Editing a nanobody against an FkbM domain-containing protein

The target was the methyltransferase FkbM domain-containing protein of Paralvinella palmiformis.

Target sequence: MLNACLSPTRKATTLNFTQYGTAGGLTDLIPDEQREFFGYKRKPIEIQCFPLYSILSALGIKKIDYFSLDIEGPEVEVLQTIPLNEIIINVLSVEKRIMNNPNGTAKKIDDIIRVLKPYGYHMERIVYLDVIVSRLPTN

Starting nanobody, numbered sequentially like the target: QVQLQESGGGLVQAGGSLRLSCKASGITVSDFDFTWYRQAPGKERELVALIFGGDPAYTVDSVKGRFTISRDNVQNTVYLEMNNLKPEDTAVYYCNAQDEEEESEYWGQGTQVTVSS

The predicted pose of the binder on its target:
Amino acid sequence: MLNACLSPTRKATTLNFTQYGTAGGLTDLIPDEQREFFGYKRKPIEIQCFPLYSILSALGIKKIDYFSLDIEGPEVEVLQTIPLNEIIINVLSVEKRIMNNPNGTAKKIDDIIRVLKPYGYHMERIVYLDVIVSRLPTN
Amino acid sequence: QVQLQESGGGLVQAGGSLRLSCKASGITVSDFDFTWYRQAPGKERELVALIFGGDPAYTVDSVKGRFTISRDNVQNTVYLEMNNLKPEDTAVYYCNAQDEEEESEYWGQGTQVTVSS
Repeated sequence: MLNACLSPTRKATTLNFTQYGTAGGLTDLIPDEQREFFGYKRKPIEIQCFPLYSILSALGIKKIDYFSLDIEGPEVEVLQTIPLNEIIINVLSVEKRIMNNPNGTAKKIDDIIRVLKPYGYHMERIVYLDVIVSRLPTN
Repeated sequence: QVQLQESGGGLVQAGGSLRLSCKASGITVSDFDFTWYRQAPGKERELVALIFGGDPAYTVDSVKGRFTISRDNVQNTVYLEMNNLKPEDTAVYYCNAQDEEEESEYWGQGTQVTVSS
């Protein structure tokens, strides 16, 4: 098991991770009022992040039948790092929910479809917190 | 007991309009995410439109600009307003309700829409 996160860019990098009690997230994505509420909260920790493609290439994986992406925020950014014309992923389940933000959830679905549509994906159904997208096998 | 009852389907000429209704009983429509699906003869069921409990909505590209999903909390009803109908819109239309927290899902029995050329 790798102790790492998925990079939101095509480069390996380190990112700051901030914890609030039982919750956590990338420091730049946490609302300012949550940060200020815990004035002496723990310092951010640096965590190593890799592009998904780099991990898959190191493992020799070129085809995935089903992939679930639920990483608590940067799903759209991570999707943009995947060369989907080189890595075959037949079905994707992507978390669409942005807590207490239905307008943001609707925009996230639109962003997911916009990123995936050039690769032949279409929306199959909604399953609670996730949107299920799939494509026909490419030639 | 939860029930979703679709109505408003029928035969319409191309270019015409219909409004489908999904009347709910046993649940409050504002608490659920609603989705319209359709299934044409010999084809897979496909998602058409969805509306969230907070009212944001999404429609698929093939019907964007022509179909509108909406909610009436007083009537406890979700609507699909369909304009500029085309023969390829011919299908049985199904209403679906989901509650993310309870992981409950309900379906209506469907209403037929037929668009003649």

All structures and changes in binding were computed predictions, and none was measured.

The first candidate was Glu100→Leu in the nanobody's CDR3. The glutamate formed salt bridges with target Lys96 and Arg97 and lay against Tyr128 and Leu129. The calculation strongly disfavored the edit, and no reliable complex emerged. Leucine cannot pair with positive charges, so losing the salt bridges was the likely cause.

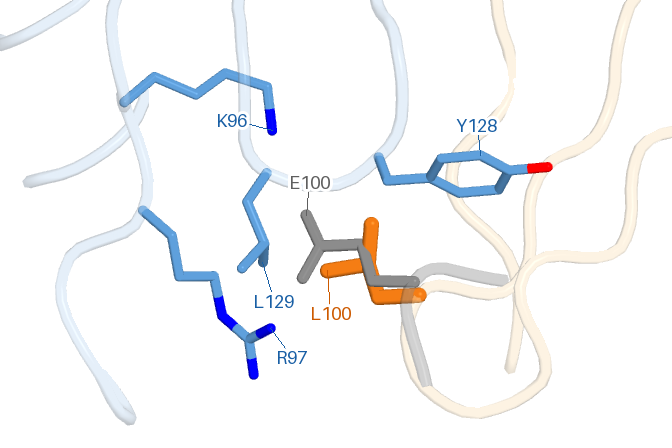
Glu100→Leu near target Lys96, Arg97, Tyr128 and Leu129, with the old side chain gray, the new one orange and target residues blue. These views use one predicted model apiece and draw its polar contacts as dashes; the text follows the consensus of the predictions, so the two can differ.

Pro56→Ala changed a CDR2 residue resting on target Pro102 and Asn103, in a helix. The modelled interface improved, and this became the baseline. Alanine kept the same partners, leaving the gain unexplained by contacts, though removing proline's ring may have relaxed the loop.

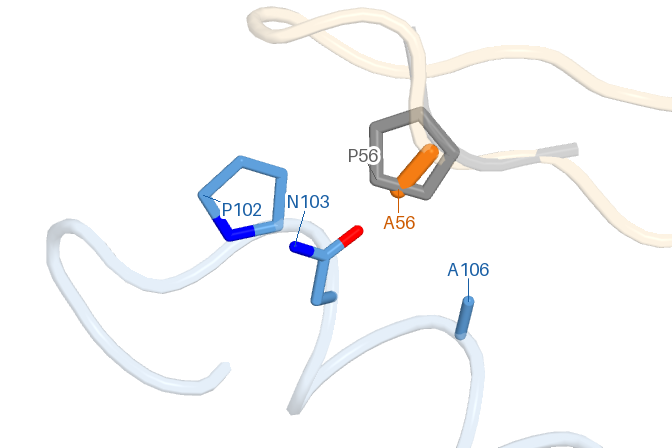
Pro56→Ala near target Pro102, Asn103 and Ala106.

Glu103→Tyr replaced a CDR3 residue that lay against target Tyr128 and hydrogen-bonded to it through its own backbone. The edit was predicted to be harmless but was not kept. Tyrosine preserved both interactions, suggesting that neither needed a charge, and nanobody Asp33 gained a salt bridge with target Arg97.

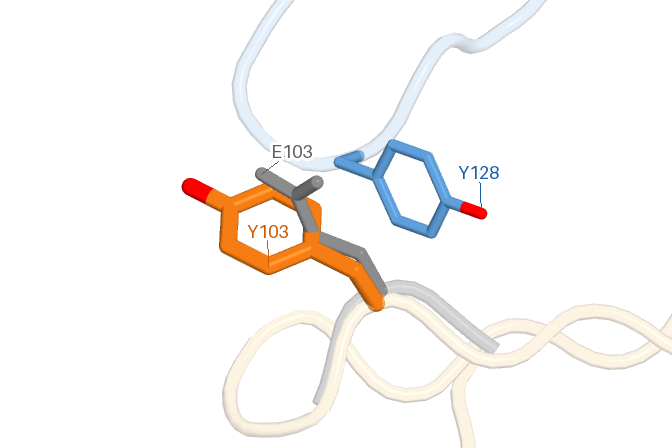
Glu103→Tyr beside target Tyr128.

Leu50→Tyr + Gly53→Ala + Gln98→Met spanned CDR2 and CDR3. Leu50 contacted target Ile126, Gly53 grazed Pro102, and Gln98 lay against Tyr128 while hydrogen-bonding to the backbone of Ile126 and Tyr128. The set was predicted to be very harmful, with no dependable binding geometry. Methionine lacks glutamine's hydrogen-bonding amide and tyrosine might have crowded Ile126, but their effects could not be separated.

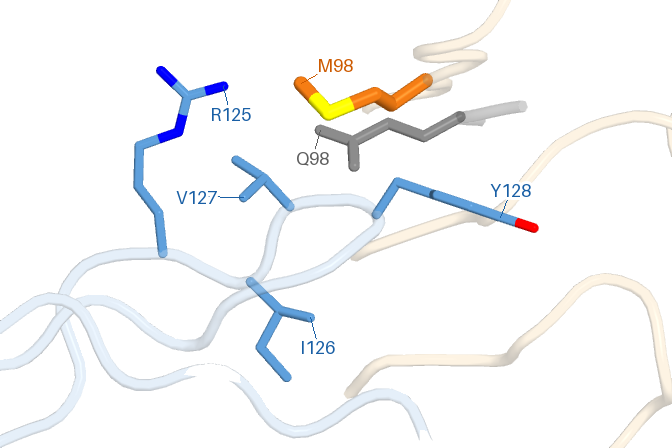
Gln98→Met near target Arg125, Ile126, Val127 and Tyr128.

Next came Thr35→Ile + Ala56→Val + Ser104→Ala. Thr35 in CDR1 brushed target Ile126, Ala56 met Pro102 and Asn103, and Ser104 in CDR3 skimmed Tyr128. The calculation was indifferent, so the baseline stood. Ile35 pressed against Ile126 and the other two kept their contacts, while nanobody Glu100 lost its packing on target Arg97. The extra hydrophobic contact brought no net benefit.

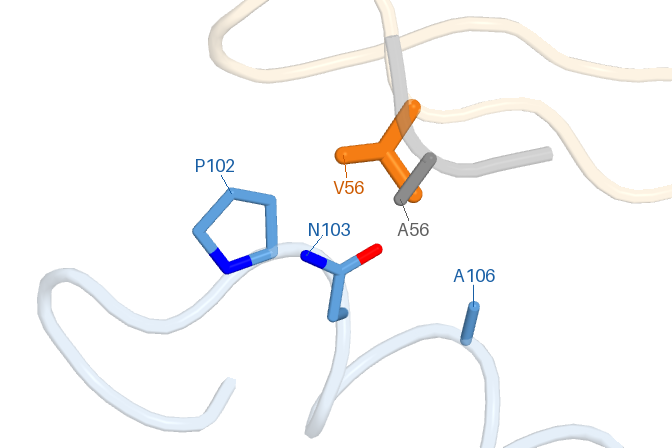
Ala56→Val near target Pro102, Asn103 and Ala106.

In Leu50→Ile + Tyr58→Val + Ser104→Thr, the leucine had contacted target Ile126, the CDR2 tyrosine had spanned Ile109, Asp110 and Met123, and the serine had skimmed Tyr128. The calculation favored the combination, and all three were carried forward. Val58 now met target Ala106 and Ile109, Ile50 and Thr104 kept the old contacts, and nanobody Gln98 added packing on Ile126. Compact branched side chains may have suited this nonpolar surface, though no single edit could be credited.

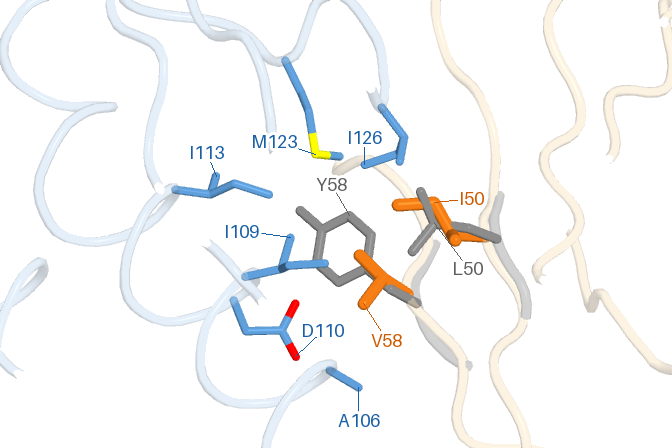
Tyr58→Val and Leu50→Ile near target Ala106, Ile109, Asp110, Ile113, Met123 and Ile126.

Gln98→Val altered the residue that both lay against target Ile126 and Tyr128 and hydrogen-bonded to their backbone. The modelled interface deteriorated sharply. Valine retained only contact with Tyr128, and nanobody Glu100 lost its packing on Arg97. The exposed backbone at the end of this target strand probably needed a polar partner.

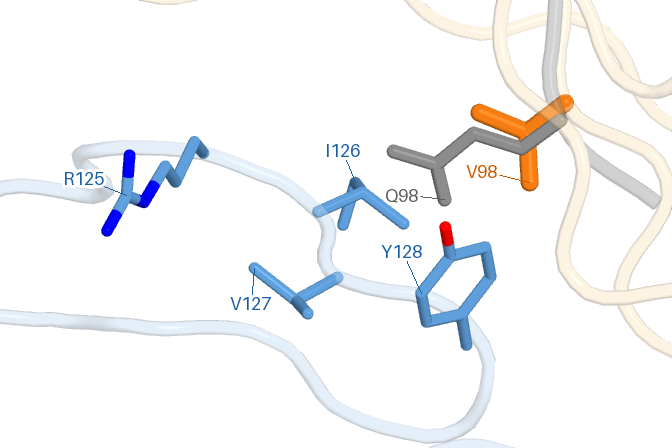
Gln98→Val near target Arg125, Ile126, Val127 and Tyr128.

Phe52→Leu shrank a CDR2 side chain that touched target Lys96, Thr105, Ala106 and Ile109. It was predicted to be helpful and joined the baseline. Leucine touched only Thr105 and Ala106, and nanobody Glu100 lost packing on Arg97. These losses did not explain the gain, but a smaller side chain may have sat more comfortably against the helix.

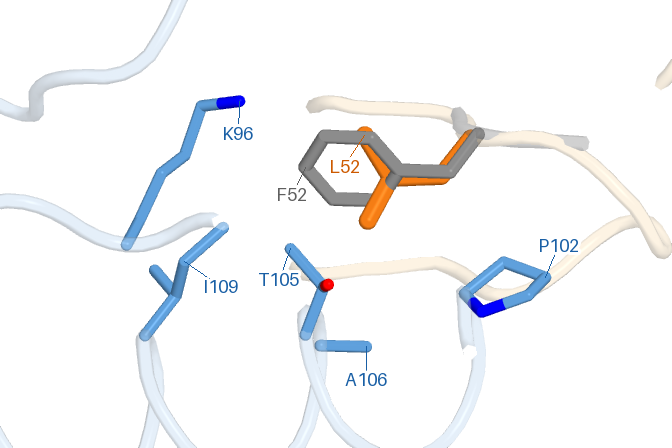
Phe52→Leu near target Lys96, Pro102, Thr105, Ala106 and Ile109.

Ala56→Phe + Gln98→Trp + Glu100→Val changed the residues that supplied the contact with target Pro102 and Asn103, the hydrogen bonds to Ile126 and Tyr128, and the salt bridges to Lys96 and Arg97. This candidate was heavily disfavored by the calculation and had no trustworthy placement. It removed two polar anchors whose individual replacement had already been costly, which plausibly sufficed.

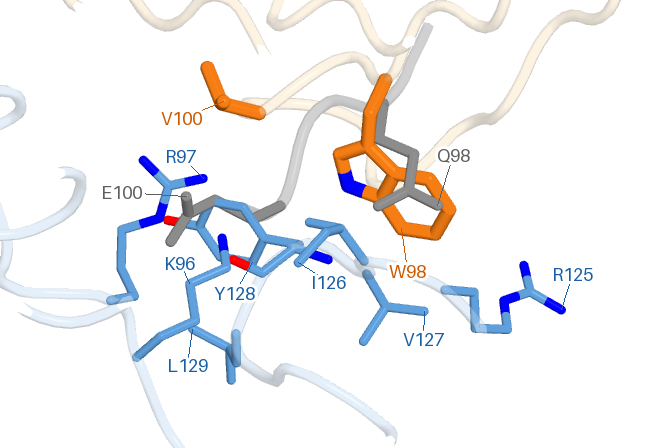
Gln98→Trp and Glu100→Val near target Lys96, Arg97 and Arg125 through Leu129.

Gly53→Ile + Gln98→Tyr + Glu100→Val changed the same CDR3 pair, along with the glycine grazing target Pro102. The modelled interface deteriorated greatly. Tyr98 lay against target Val127 and Tyr128 without the hydrogen bonds, Val100 touched only Tyr128, and Ile53 still only grazed Pro102. Nanobody Glu103 also let go of Tyr128, and Leu47 of Arg125. Neither the new packing nor a salt bridge from nanobody Asp33 to Arg97 appeared to compensate.

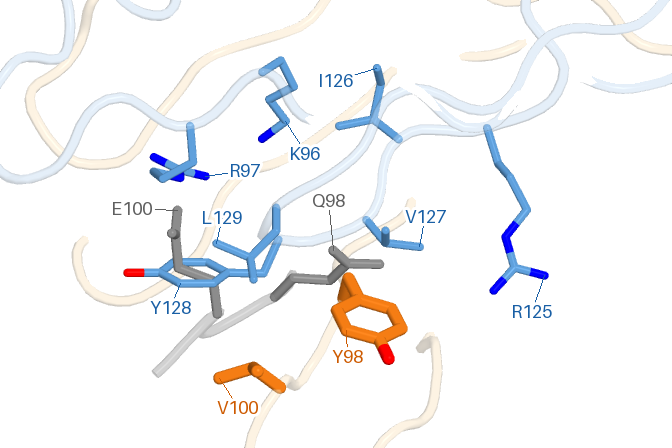
Gln98→Tyr and Glu100→Val near target Lys96, Arg97 and Arg125 through Leu129.

Ala56→Asp + Asp99→Glu + Glu100→Asp involved the alanine on target Pro102 and Asn103, a CDR3 aspartate brushing Tyr128, and the glutamate paired with Lys96 and Arg97. The edits were predicted to be severely harmful, and the complex could not be modelled with confidence. Asp100 kept the charge but may have lacked the reach; alternatively, a charge at 56 may have been poorly accommodated.

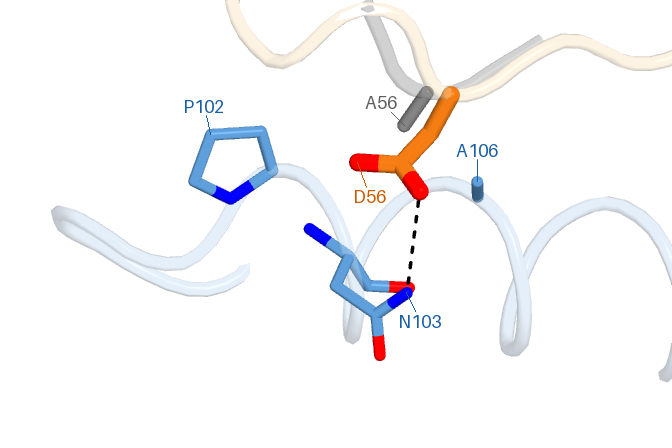
Ala56→Asp near target Pro102, Asn103 and Ala106.

Glu103→Asp shortened the residue that packed against target Tyr128 and made a backbone hydrogen bond to it. The calculation strongly disfavored this small edit. Aspartate still touched Tyr128, but the hydrogen bond vanished, and nanobody Gln98 and Glu100 both lost their packing there. Since tyrosine had been tolerated, a longer side chain may have helped hold CDR3 in shape, whatever its charge.

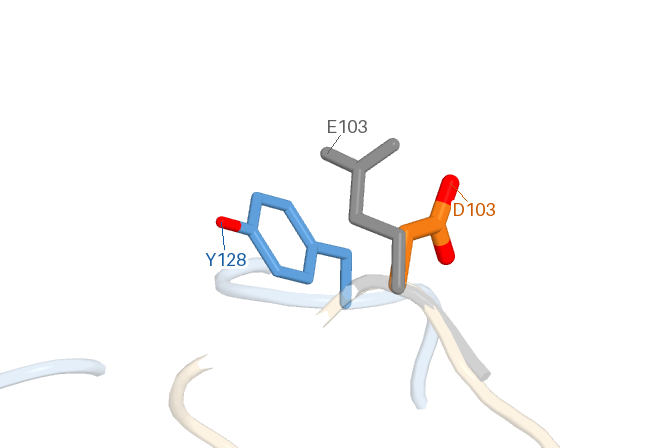
Glu103→Asp beside target Tyr128.

Gly53→Arg + Ala56→Ile + Glu100→Arg changed two residues near target Pro102 and the partner of Lys96 and Arg97. The set was predicted to be highly harmful and yielded no credible complex. Arg100 would have faced like charges, a likely source of repulsion, although the other edits may have contributed.

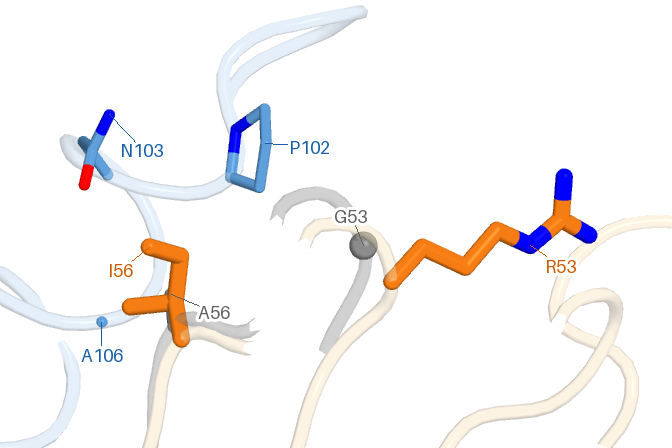
Ala56→Ile and Gly53→Arg near target Pro102, Asn103 and Ala106.

In Gly53→Tyr + Glu103→Asp + Thr104→Lys, the glycine had grazed target Pro102, the glutamate had held Tyr128, and the threonine had skimmed it. The modelled interface deteriorated badly. Nanobody Tyr53 and Leu52 gained packing on Pro102, but Asp103 scarcely reached Tyr128 and Lys104 had no stable partner. Nanobody Gln98 lost its hydrogen bond to Ile126 and its packing. Asp103, already costly alone, was the leading suspect.

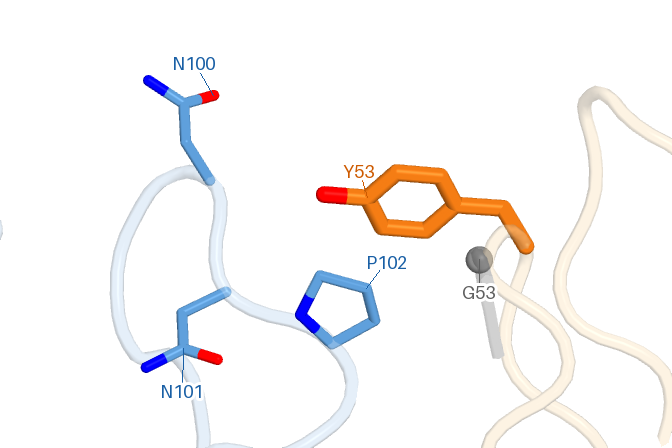
Gly53→Tyr near target Asn100, Asn101 and Pro102.

Gly53→Trp put the largest side chain where glycine had only grazed target Pro102. It was predicted to be harmless, with no advantage, and was set aside. Tryptophan lay against target Asn100 and Pro102, and nanobody Leu52 also reached Pro102. The position apparently had room for bulk without rewarding it.

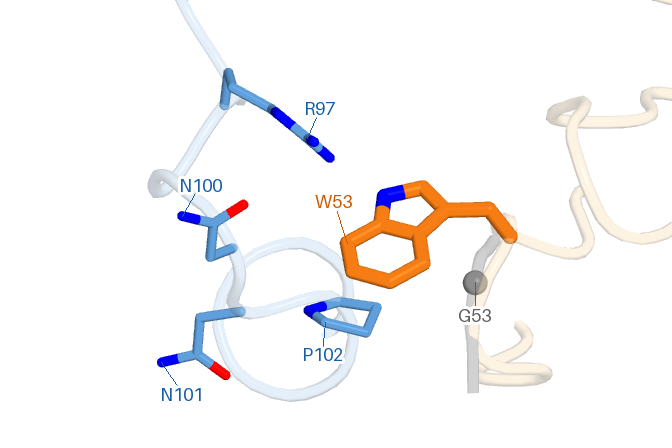
Gly53→Trp near target Arg97, Asn100, Asn101 and Pro102.

Val29→Phe + Ala57→Thr + Glu103→Tyr combined a CDR1 position with no regular target contact, a CDR2 position brushing target Ala106, and the residue holding Tyr128. The calculation favored the candidate, making it the baseline. The edited positions kept their contact patterns, while nanobody Glu100 regained packing on Arg97 and Asp61 lost packing on Lys117. Tyr103 alone had been neutral on an earlier baseline, so the source of the gain remained unclear.

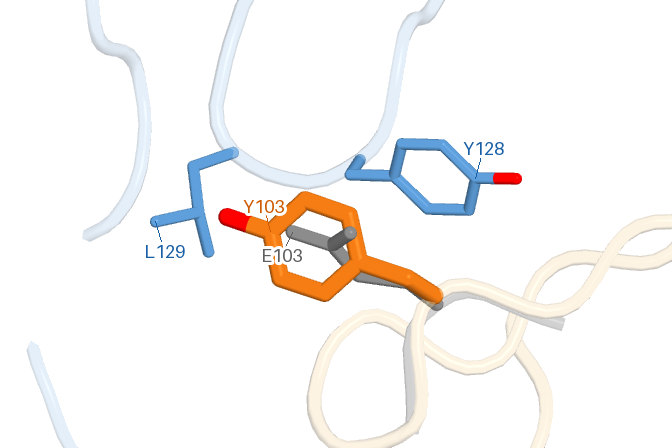
Glu103→Tyr near target Tyr128 and Leu129.

Asp31→Asn + Asp99→Asn + Glu101→Asp altered a CDR1 residue without steady contact, one brushing target Tyr128, and a CDR3 glutamate salt-bridged to Arg97. The modelled interface was essentially unchanged, and the edits were not kept. Asp101 preserved the salt bridge and the asparagines added no contacts, suggesting that the two removed charges mattered little.

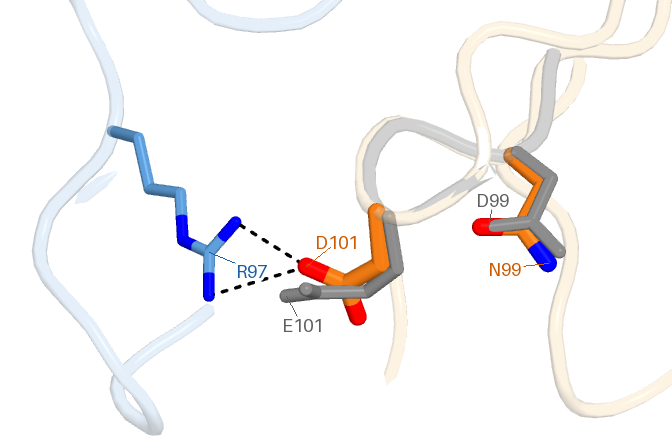
Glu101→Asp and Asp99→Asn near target Arg97.

The best design carried Val29→Phe + Leu50→Ile + Phe52→Leu + Pro56→Ala + Ala57→Thr + Tyr58→Val + Glu103→Tyr + Ser104→Thr. The calculation favored it greatly over the start and modelled its interface with confidence.

Final sequence: QVQLQESGGGLVQAGGSLRLSCKASGITFSDFDFTWYRQAPGKERELVAIILGGDATVTVDSVKGRFTISRDNVQNTVYLEMNNLKPEDTAVYYCNAQDEEEYTEYWGQGTQVTVSS

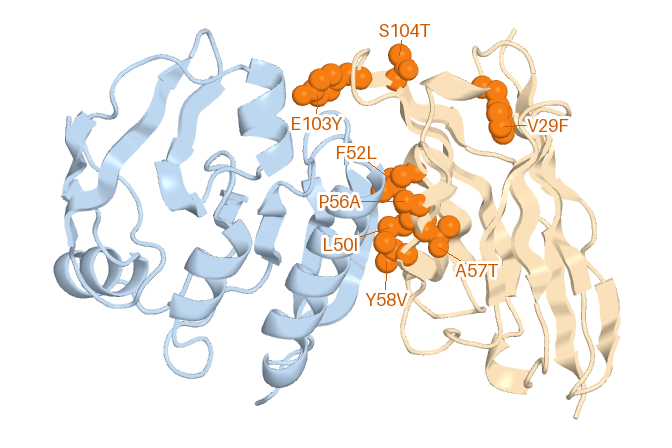
The final complex, with the target pale blue, the nanobody pale orange and side chains differing from the start as orange spheres.

Overall, the predictions favored a polar CDR3 around target Tyr128. Nanobody Gln98 supplied hydrogen bonds to the target backbone, Glu100 paired with Lys96 and Arg97, and position 103 accepted glutamate or tyrosine, both of which kept its backbone hydrogen bond. Either acid served at 101. Nanobody Tyr37 and Leu47 against the target strand, and the salt bridges from Glu105 to target Arg125 and Asp61 to target Lys117, also formed part of the interface but were never varied.

In CDR2, the predictions favored modest nonpolar side chains: Leu52 and Ala56 against the target helix and, tested only within one combination, Val58 there and Ile50 on target Met123 and Ile126. They argued against giving up the amide at 98 or the glutamate at 100, against aspartate at 103, and against assuming that more bulk or more contacts would strengthen predicted binding.